Sequence changes in a nanobody modelled against the RecA-dependent nuclease Ref

The target is the recombination enhancement, RecA-dependent nuclease, possibly a single domain of it.

Target sequence: MRRPTHNEYGIQLDRNGYAPSIMPIDGFKCYKCQQWKPTERHEIFFGSGSKYNGRRDKSKQYGLWVPLCADCHRNAPDAVHNCAATRLWLEQDGQRHAMAYYHWTVADFRSRFYKNYLDITED

Starting nanobody, numbered sequentially along the chain: QVQLQESGGGLVQAGGSLRLSCAASGQTLSNYDVGWFRQAPGKEREFVALIRSDNGKKYYADSVQGRFTISRDNAETTVYLQMNSLKPEDTAVYYCAAARRDSGYEEGNAGYWGQGTQVTVSS

Folding the sequences together gives this model.
Amino acid sequence: MRRPTHNEYGIQLDRNGYAPSIMPIDGFKCYKCQQWKPTERHEIFFGSGSKYNGRRDKSKQYGLWVPLCADCHRNAPDAVHNCAATRLWLEQDGQRHAMAYYHWTVADFRSRFYKNYLDITED
Amino acid sequence: QVQLQESGGGLVQAGGSLRLSCAASGQTLSNYDVGWFRQAPGKEREFVALIRSDNGKKYYADSVQGRFTISRDNAETTVYLQMNSLKPEDTAVYYCAAARRDSGYEEGNAGYWGQGTQVTVSS
């Protein structure tokens, strides 16, 4: 089965499966430290328990990714991959933007990403 | 899908000038923020200058402000870096890079990079 070319909202995906980011990103500016630096695309919802269409692929498909410089992504002690608090901060920020952009409830978000990162309940 | 080629580097005396060019092939740069970055031996690549695709606004690192000017040709296939009042500290490999601000189409690190051109400023 080929990779999808569009997400469920008809938005075109690039050949690596990314929709345009829905996050308030700014080109070469690192999303965390806000400095102009070479950046890498970081899928906000990645990692554990992934399956064929795991969380990382859905993060790409819904535009839930941000540019991060190497230090903020991987190298510094407070980098997303090195620091649970940093990772959670970004996951919470991503969930808020996803819910606002796609008009998702917490249940809608949880059905796609298998977890609620916010301290709110469904209304 | 965009290939970038830097040119115009070389050896120059302190106080002198050089003009770097970044030529695109594959497509124009009309939808891309284009930036110049530089890397001295043993150091990380650092930001130099950027020109935005949406409004043409220009940004400079503090170390080059007032000495360097970024510009774009009318065909939007070439971006230039005019470097005046060069100092030995400006010695580096200079890279151009292009990225869309909201990009879901580019491979890798949210953009395309050239292979670099060497600038050496002698005292």
């Amino acid at each position: 089965m080929r990779r999808p070319t569009h997400n469920e909202y008809g938005i075109q995906l690039d050949r690596n499966g990314y929709a345009p980011s829905i996050m308030p990103i700014d080109g070469f500016k690192c999303y965390k430290c806000q400095q102009w630096k070479p950046t890498e695309r970081h899928e906000i919802f990645f990692g554990s328990g992934s399956k064929y269409n795991g969380r990382r692929d859905k993060s790409k498909q819904y535009g839930l990714w941000v540019p991060l410089c190497a230090d903020c992504h991987r190298n510094a002690p407070d980098a997303v991959h090195n620091c649970a608090a940093t990772r959670l901060w970004l996951e919470q920020d991503g969930q808020r933007h996803a819910m606002a952009y796609y008009h998702w409830t917490v249940a809608d978000f949880r059905s796609r990403f298998y977890k609620n990162y916010l301290d709110i309940t469904e209304d | 899908q965009v290939q970038l080629q830097e040119s115009g580097g070389g050896l120059v005396q302190a106080g002198g000038s050089l003009r770097l060019s970044c030529a695109a092939s594959g497509q124009t740069l009309s939808n891309y923020d284009v930036g110049w970055f530089r890397q001295a031996p043993g150091k990380e690549r650092e930001f130099v200058a950027l020109i935005r695709s949406d409004n043409g606004k220009k940004y400079y690192a503090d170390s080059v402000q007032g000495r360097f000017t970024i510009s774009r040709d009318n065909a939007e296939t070439t971006v230039y870096l005019q470097m005046n009042s060069l100092k030995p500290e400006d010695t580096a490999v200079y890279y151009c890079a292009a990225a869309r601000r909201d990009s879901g189409y580019e491979e890798g690190n949210a953009g395309y990079w050239g292979q670099g051109t060497q600038v050496t400023v002698s005292s």

All structures and statements about binding come from computed predictions of the interface, not from measurement.

Design 1. Y105L changes a CDR3 tyrosine that only grazes target Q12, D14 and R41. Carrying Y105L, the binder is predicted to bind better than the starting sequence, and this design becomes the baseline. The pose shifts, L105 rests against target F28, and binder E107 loses its salt bridge to target R15. The new hydrophobic contact may outweigh the lost ion pair, although the shift makes the cause hard to isolate.

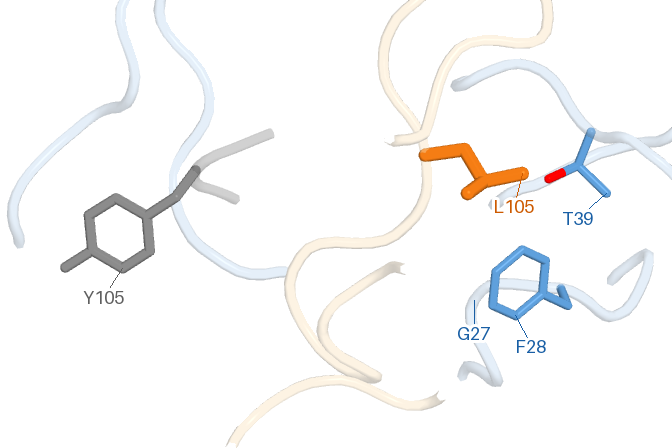
Y105L near target G27, F28 and T39, with the old binder laid onto the new pose, the old side chain gray, the new one orange and target residues blue. These views use one predicted model apiece and draw its polar contacts as dashes; a bond that most other predictions lack is treated as absent in the text.

Design 2. N109T changes a CDR3 asparagine that has no stable target contact in the baseline. With N109T on the binder, predicted binding is down. T109 brushes target T39, E40 and R41 in a shifted pose, binder E107 regains its salt bridge to target R15, and the backbone of binder G108 hydrogen bonds to target R41. These gains do not explain the decline; a β-branched residue may suit the loop's shape less well.

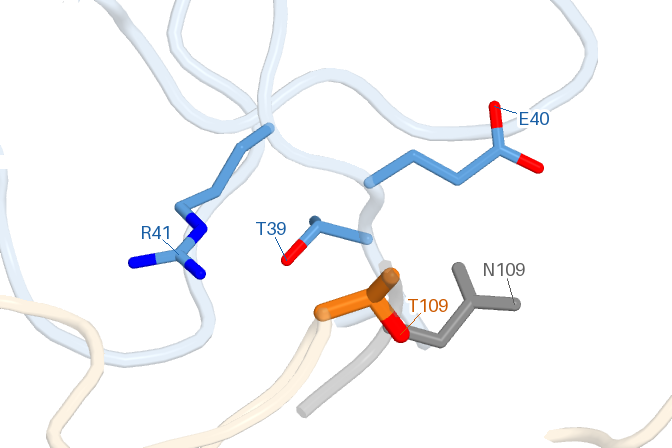
N109T beside target T39, E40 and R41, with the old binder laid onto the new pose.

Design 3. D102Y/L105F changes two CDR3 residues: D102 lies against target P20 and shares a backbone hydrogen bond with target S21, while L105 contacts target F28. The prediction marks this as probably a worse binder than the baseline. Y102 only skims target S21 and I25, F105 stays on F28, and the salt bridge from binder E107 to target R15 returns. Losing the hold on P20 and S21 could be costly, but this design cannot separate the two changes.

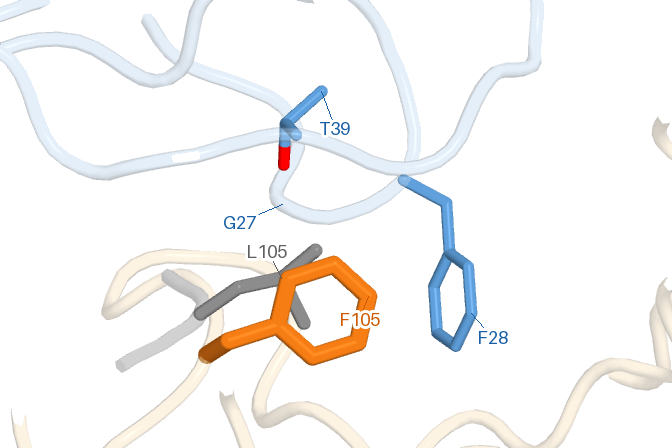
L105F with target G27, F28 and T39.

Design 4. G104V adds a side chain to a CDR3 glycine in light contact with target G27 and W65. Carrying G104V, the binder is expected to bind worse than the baseline. V104 meets target P20 and the pose moves. Glycine permits backbone angles that valine disfavors, so the loop may need flexibility here more than an added contact.

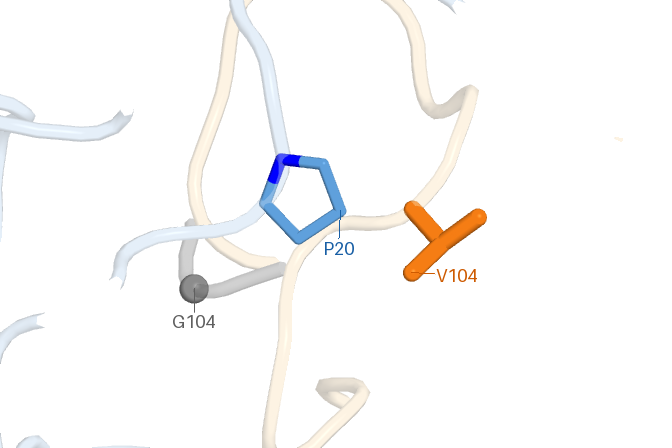
G104V with target P20, the old binder laid onto the new pose.

Design 5. R101S shortens a CDR3 arginine that lies at the edge of contact with target I25, D26 and G27. With R101S on the binder, predicted binding falls far below the baseline. The complex cannot be placed reliably, so no new contacts can be described. R101 forms a salt bridge with target D26 in the starting complex, and its positive charge may still matter near that acidic residue.

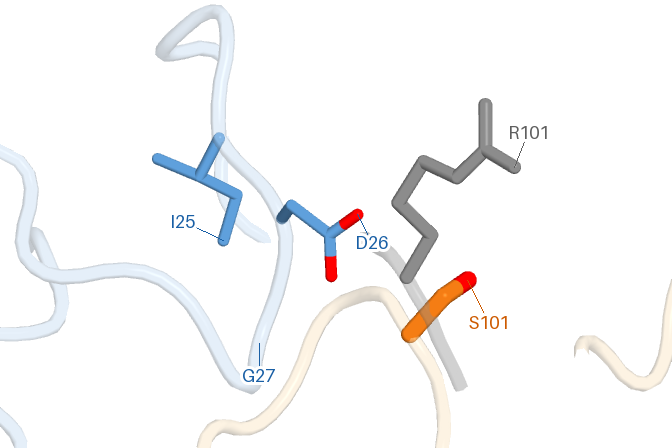
R101S with target I25, D26 and G27.

Design 6. A99R/R101E changes a CDR3 alanine that sits against target F28, together with the arginine near target I25, D26 and G27. The computed verdict is a much worse binder, again without a trustworthy pose. Glutamate at 101 could repel target D26, and arginine at 99 could crowd F28. Since removing R101 is already very damaging in design 5, the effect of A99R remains unknown.

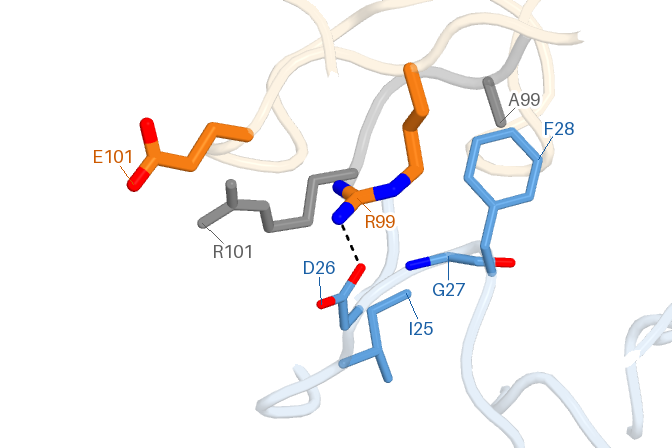
A99R/R101E with target I25, D26, G27 and F28.

Design 7. L105F, now alone, replaces the leucine that contacts target F28. Carrying L105F, the binder is predicted to bind worse than the baseline. F105 lies against target G27 and F28, and its backbone hydrogen bonds to target R41, so the contacts offer no clear explanation. In this setting leucine seems to fit better than either aromatic residue, and L105F could account for some or all of the decline in design 3.

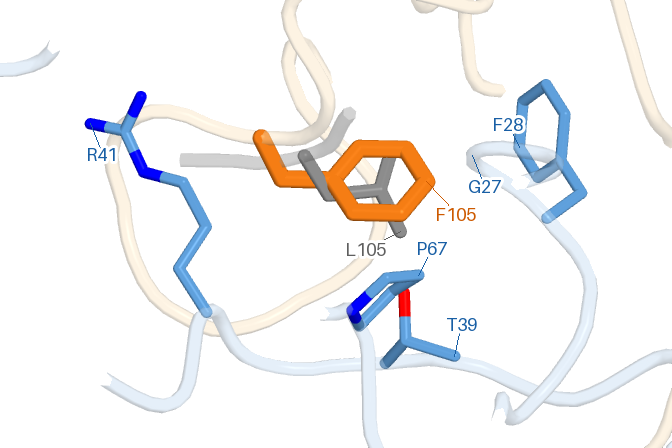
L105F among target G27, F28, T39, R41 and P67.

Design 8. R52K/A110V changes a CDR2 arginine that forms a salt bridge with target D26 and leans on target W36, and a CDR3 alanine that grazes target T39. With both on the binder, predicted binding is up, and this design becomes the baseline. In a shifted pose, K52 keeps the salt bridge but leaves W36. V110 nestles against target G27, T39 and E40 and makes a backbone-to-backbone hydrogen bond with T39, while the backbone of binder G104 bonds to target R41. Closer packing along this target strand is a plausible reason, though neither change is tested alone.

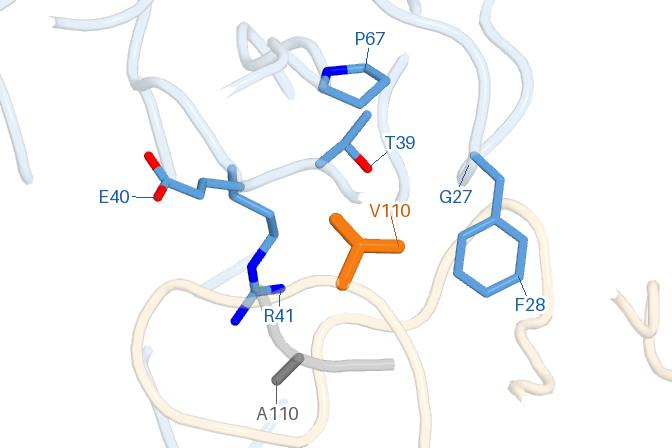
A110V among target G27, F28, T39, E40, R41 and P67.

Design 9. Y59L/G108N changes a CDR2 tyrosine resting on target W36 and a CDR3 glycine whose backbone bonds to that of target R41. The prediction points to a probably weaker binder. N108 keeps the backbone bond, but L59 makes no lasting contact. As the pose shifts, binder F37 leaves target K37 and P38 for W36, which binder R45 also reaches; binder D33 moves away from the like charge of target D26 and onto F28. Loss of the aromatic contact at 59 may unsettle this face, but G108N could also contribute.

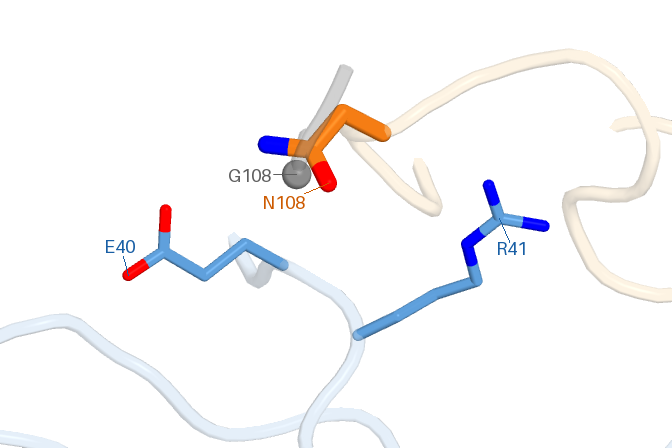
G108N with target E40 and R41.

Design 10. V110E puts a charge in place of the valine that contacts target G27, T39 and E40 and bonds to the T39 backbone. Carrying V110E, the binder is modelled as binding worse than the baseline. E110 finds no consistent partner and the pose changes. Binder G104 loses its bond to target R41, and binder W113 comes off target F28. A carboxylate is probably ill suited to a snug site beside target E40, which supports a role for valine in design 8.

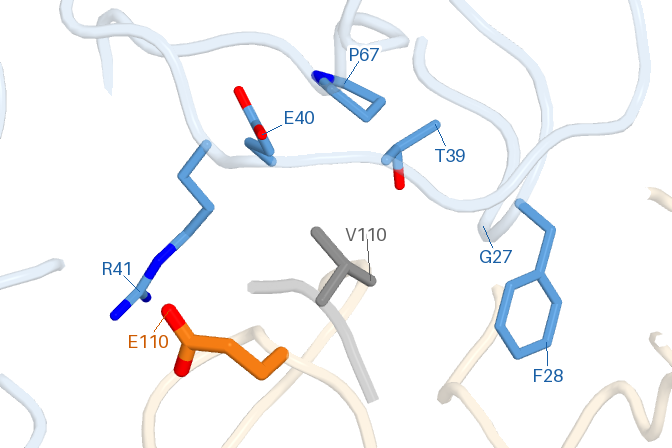
V110E among target G27, F28, T39, E40, R41 and P67.

Design 11. A98I enlarges a CDR3 alanine that has only marginal contact with target F28. With A98I on the binder, predicted binding is about level with the baseline, and the change is not kept. I98 is just as peripheral to F28, suggesting that the added bulk points away from the interface.

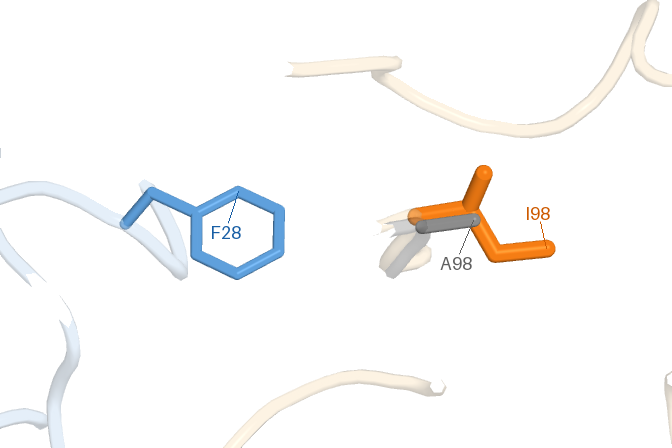
A98I with target F28.

Design 12. A99D introduces an acidic residue where the CDR3 alanine lies against target F28. The prediction marks this as probably a better binder, and it becomes the baseline. D99 still contacts F28 and gains no evident polar partner on the target, so the contacts leave the improvement unexplained. An effect on the shape of CDR3 is possible.

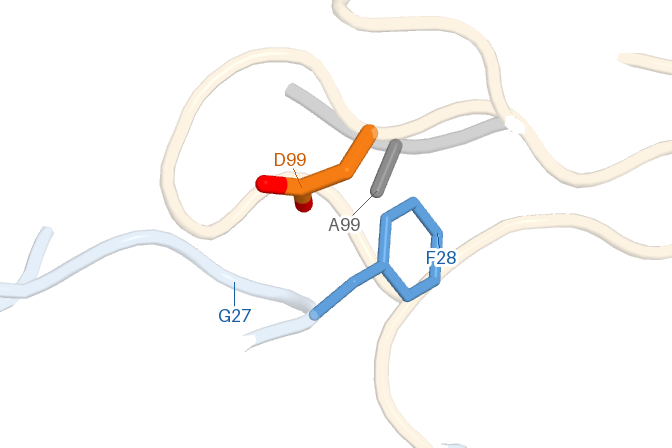
A99D with target G27 and F28.

Design 13. E107Q removes the charge from a CDR3 glutamate that now only brushes target N16. Carrying E107Q, the binder is expected to bind much like the baseline, which stays unchanged. Q107 makes the same faint contact, and binder E106 settles against target R15. Charge at 107 appears to matter little in this pose.

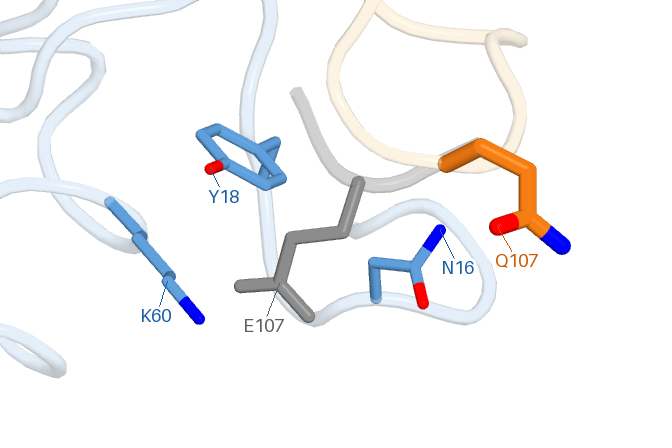
E107Q with target N16, Y18 and K60.

Design 14. K52R/L105Y restores two starting residues, replacing the lysine paired with target D26 and the leucine whose backbone now bonds to target N16. With both on the binder, predicted binding is essentially flat, and the baseline is retained. R52 keeps the salt bridge, while Y105 lies against target R41 and bonds to it through the backbone. The earlier advantage of leucine may depend on the surrounding loop, or the two changes may offset each other.

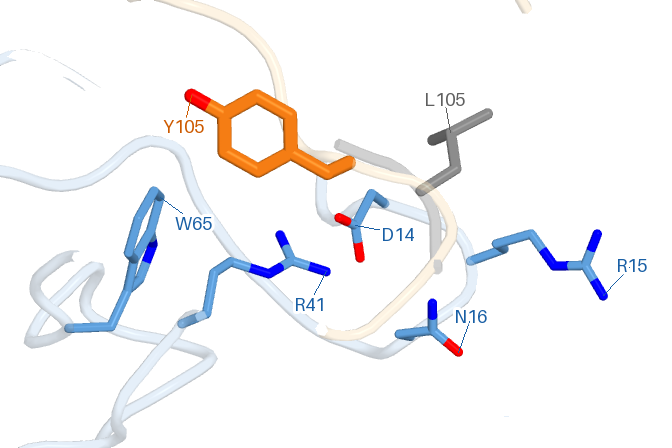
L105Y among target D14, R15, N16, R41 and W65.

Design 15. A97V enlarges an alanine at the base of CDR3 that sits against target F28. The computed verdict is a far worse binder than the baseline. V97 still touches F28 and the backbone of binder E106 gains a bond to target R41, but binder W113 loses contact with F28. The extra methyl groups probably crowd the space that holds this ring.

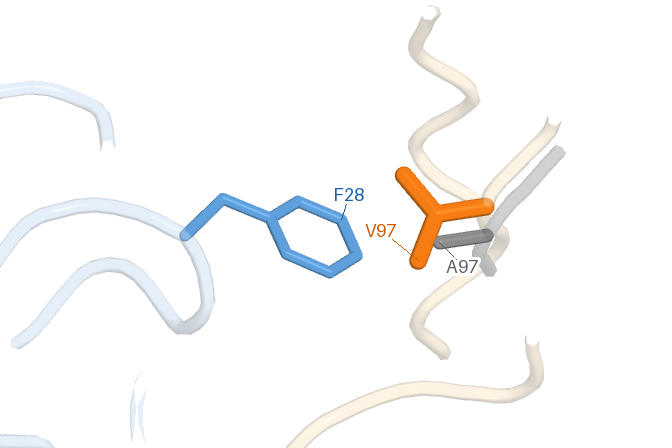
A97V with target F28.

The best sequence overall is design 12, which carries R52K/A99D/Y105L/A110V and is predicted, with a confidently modelled interface, to bind far better than the start.

Final nanobody: QVQLQESGGGLVQAGGSLRLSCAASGQTLSNYDVGWFRQAPGKEREFVALIKSDNGKKYYADSVQGRFTISRDNAETTVYLQMNSLKPEDTAVYYCAADRRDSGLEEGNVGYWGQGTQVTVSS

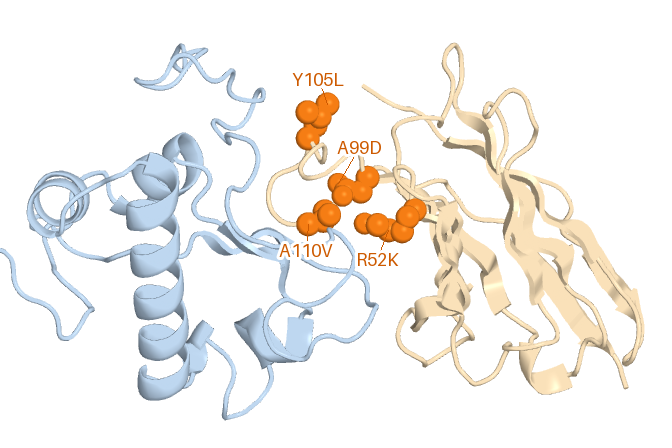
The whole final complex, with the target pale blue, the binder pale orange and the side chains that differ from the start as orange spheres.

The predictions favor a binder that closely surrounds target F28, here with F37, L50, A97, D99 and W113. Binder position 97 does best small, and 99 prefers aspartate to alanine for reasons that remain unclear. Target W36 is covered by binder F47, L50 and Y59, and target P38 by binder F37, R45 and W113. Most of these aromatic and aliphatic contacts persist from the start without being tested individually.

Near target D26, the predictions favor positive charge: lysine or arginine at binder 52, and arginine at 101 despite its slight direct contact. Along target T39 to R41, they favor a compact hydrophobic residue at binder 110, with backbone hydrogen bonds from V110 and G108. The preferred loop also keeps D102 against target P20 and has leucine at 105, although tyrosine is tolerated there in the final setting alongside R52.

The changes to avoid, on these predictions, are above all removal of R101 and added bulk at 97, followed by glutamate at 110, valine at 104, threonine at 109, phenylalanine at 105 and the pair Y59L/G108N. Extra bulk at 98 and loss of charge at 107 make little computed difference, and a salt bridge to target R15 appears dispensable.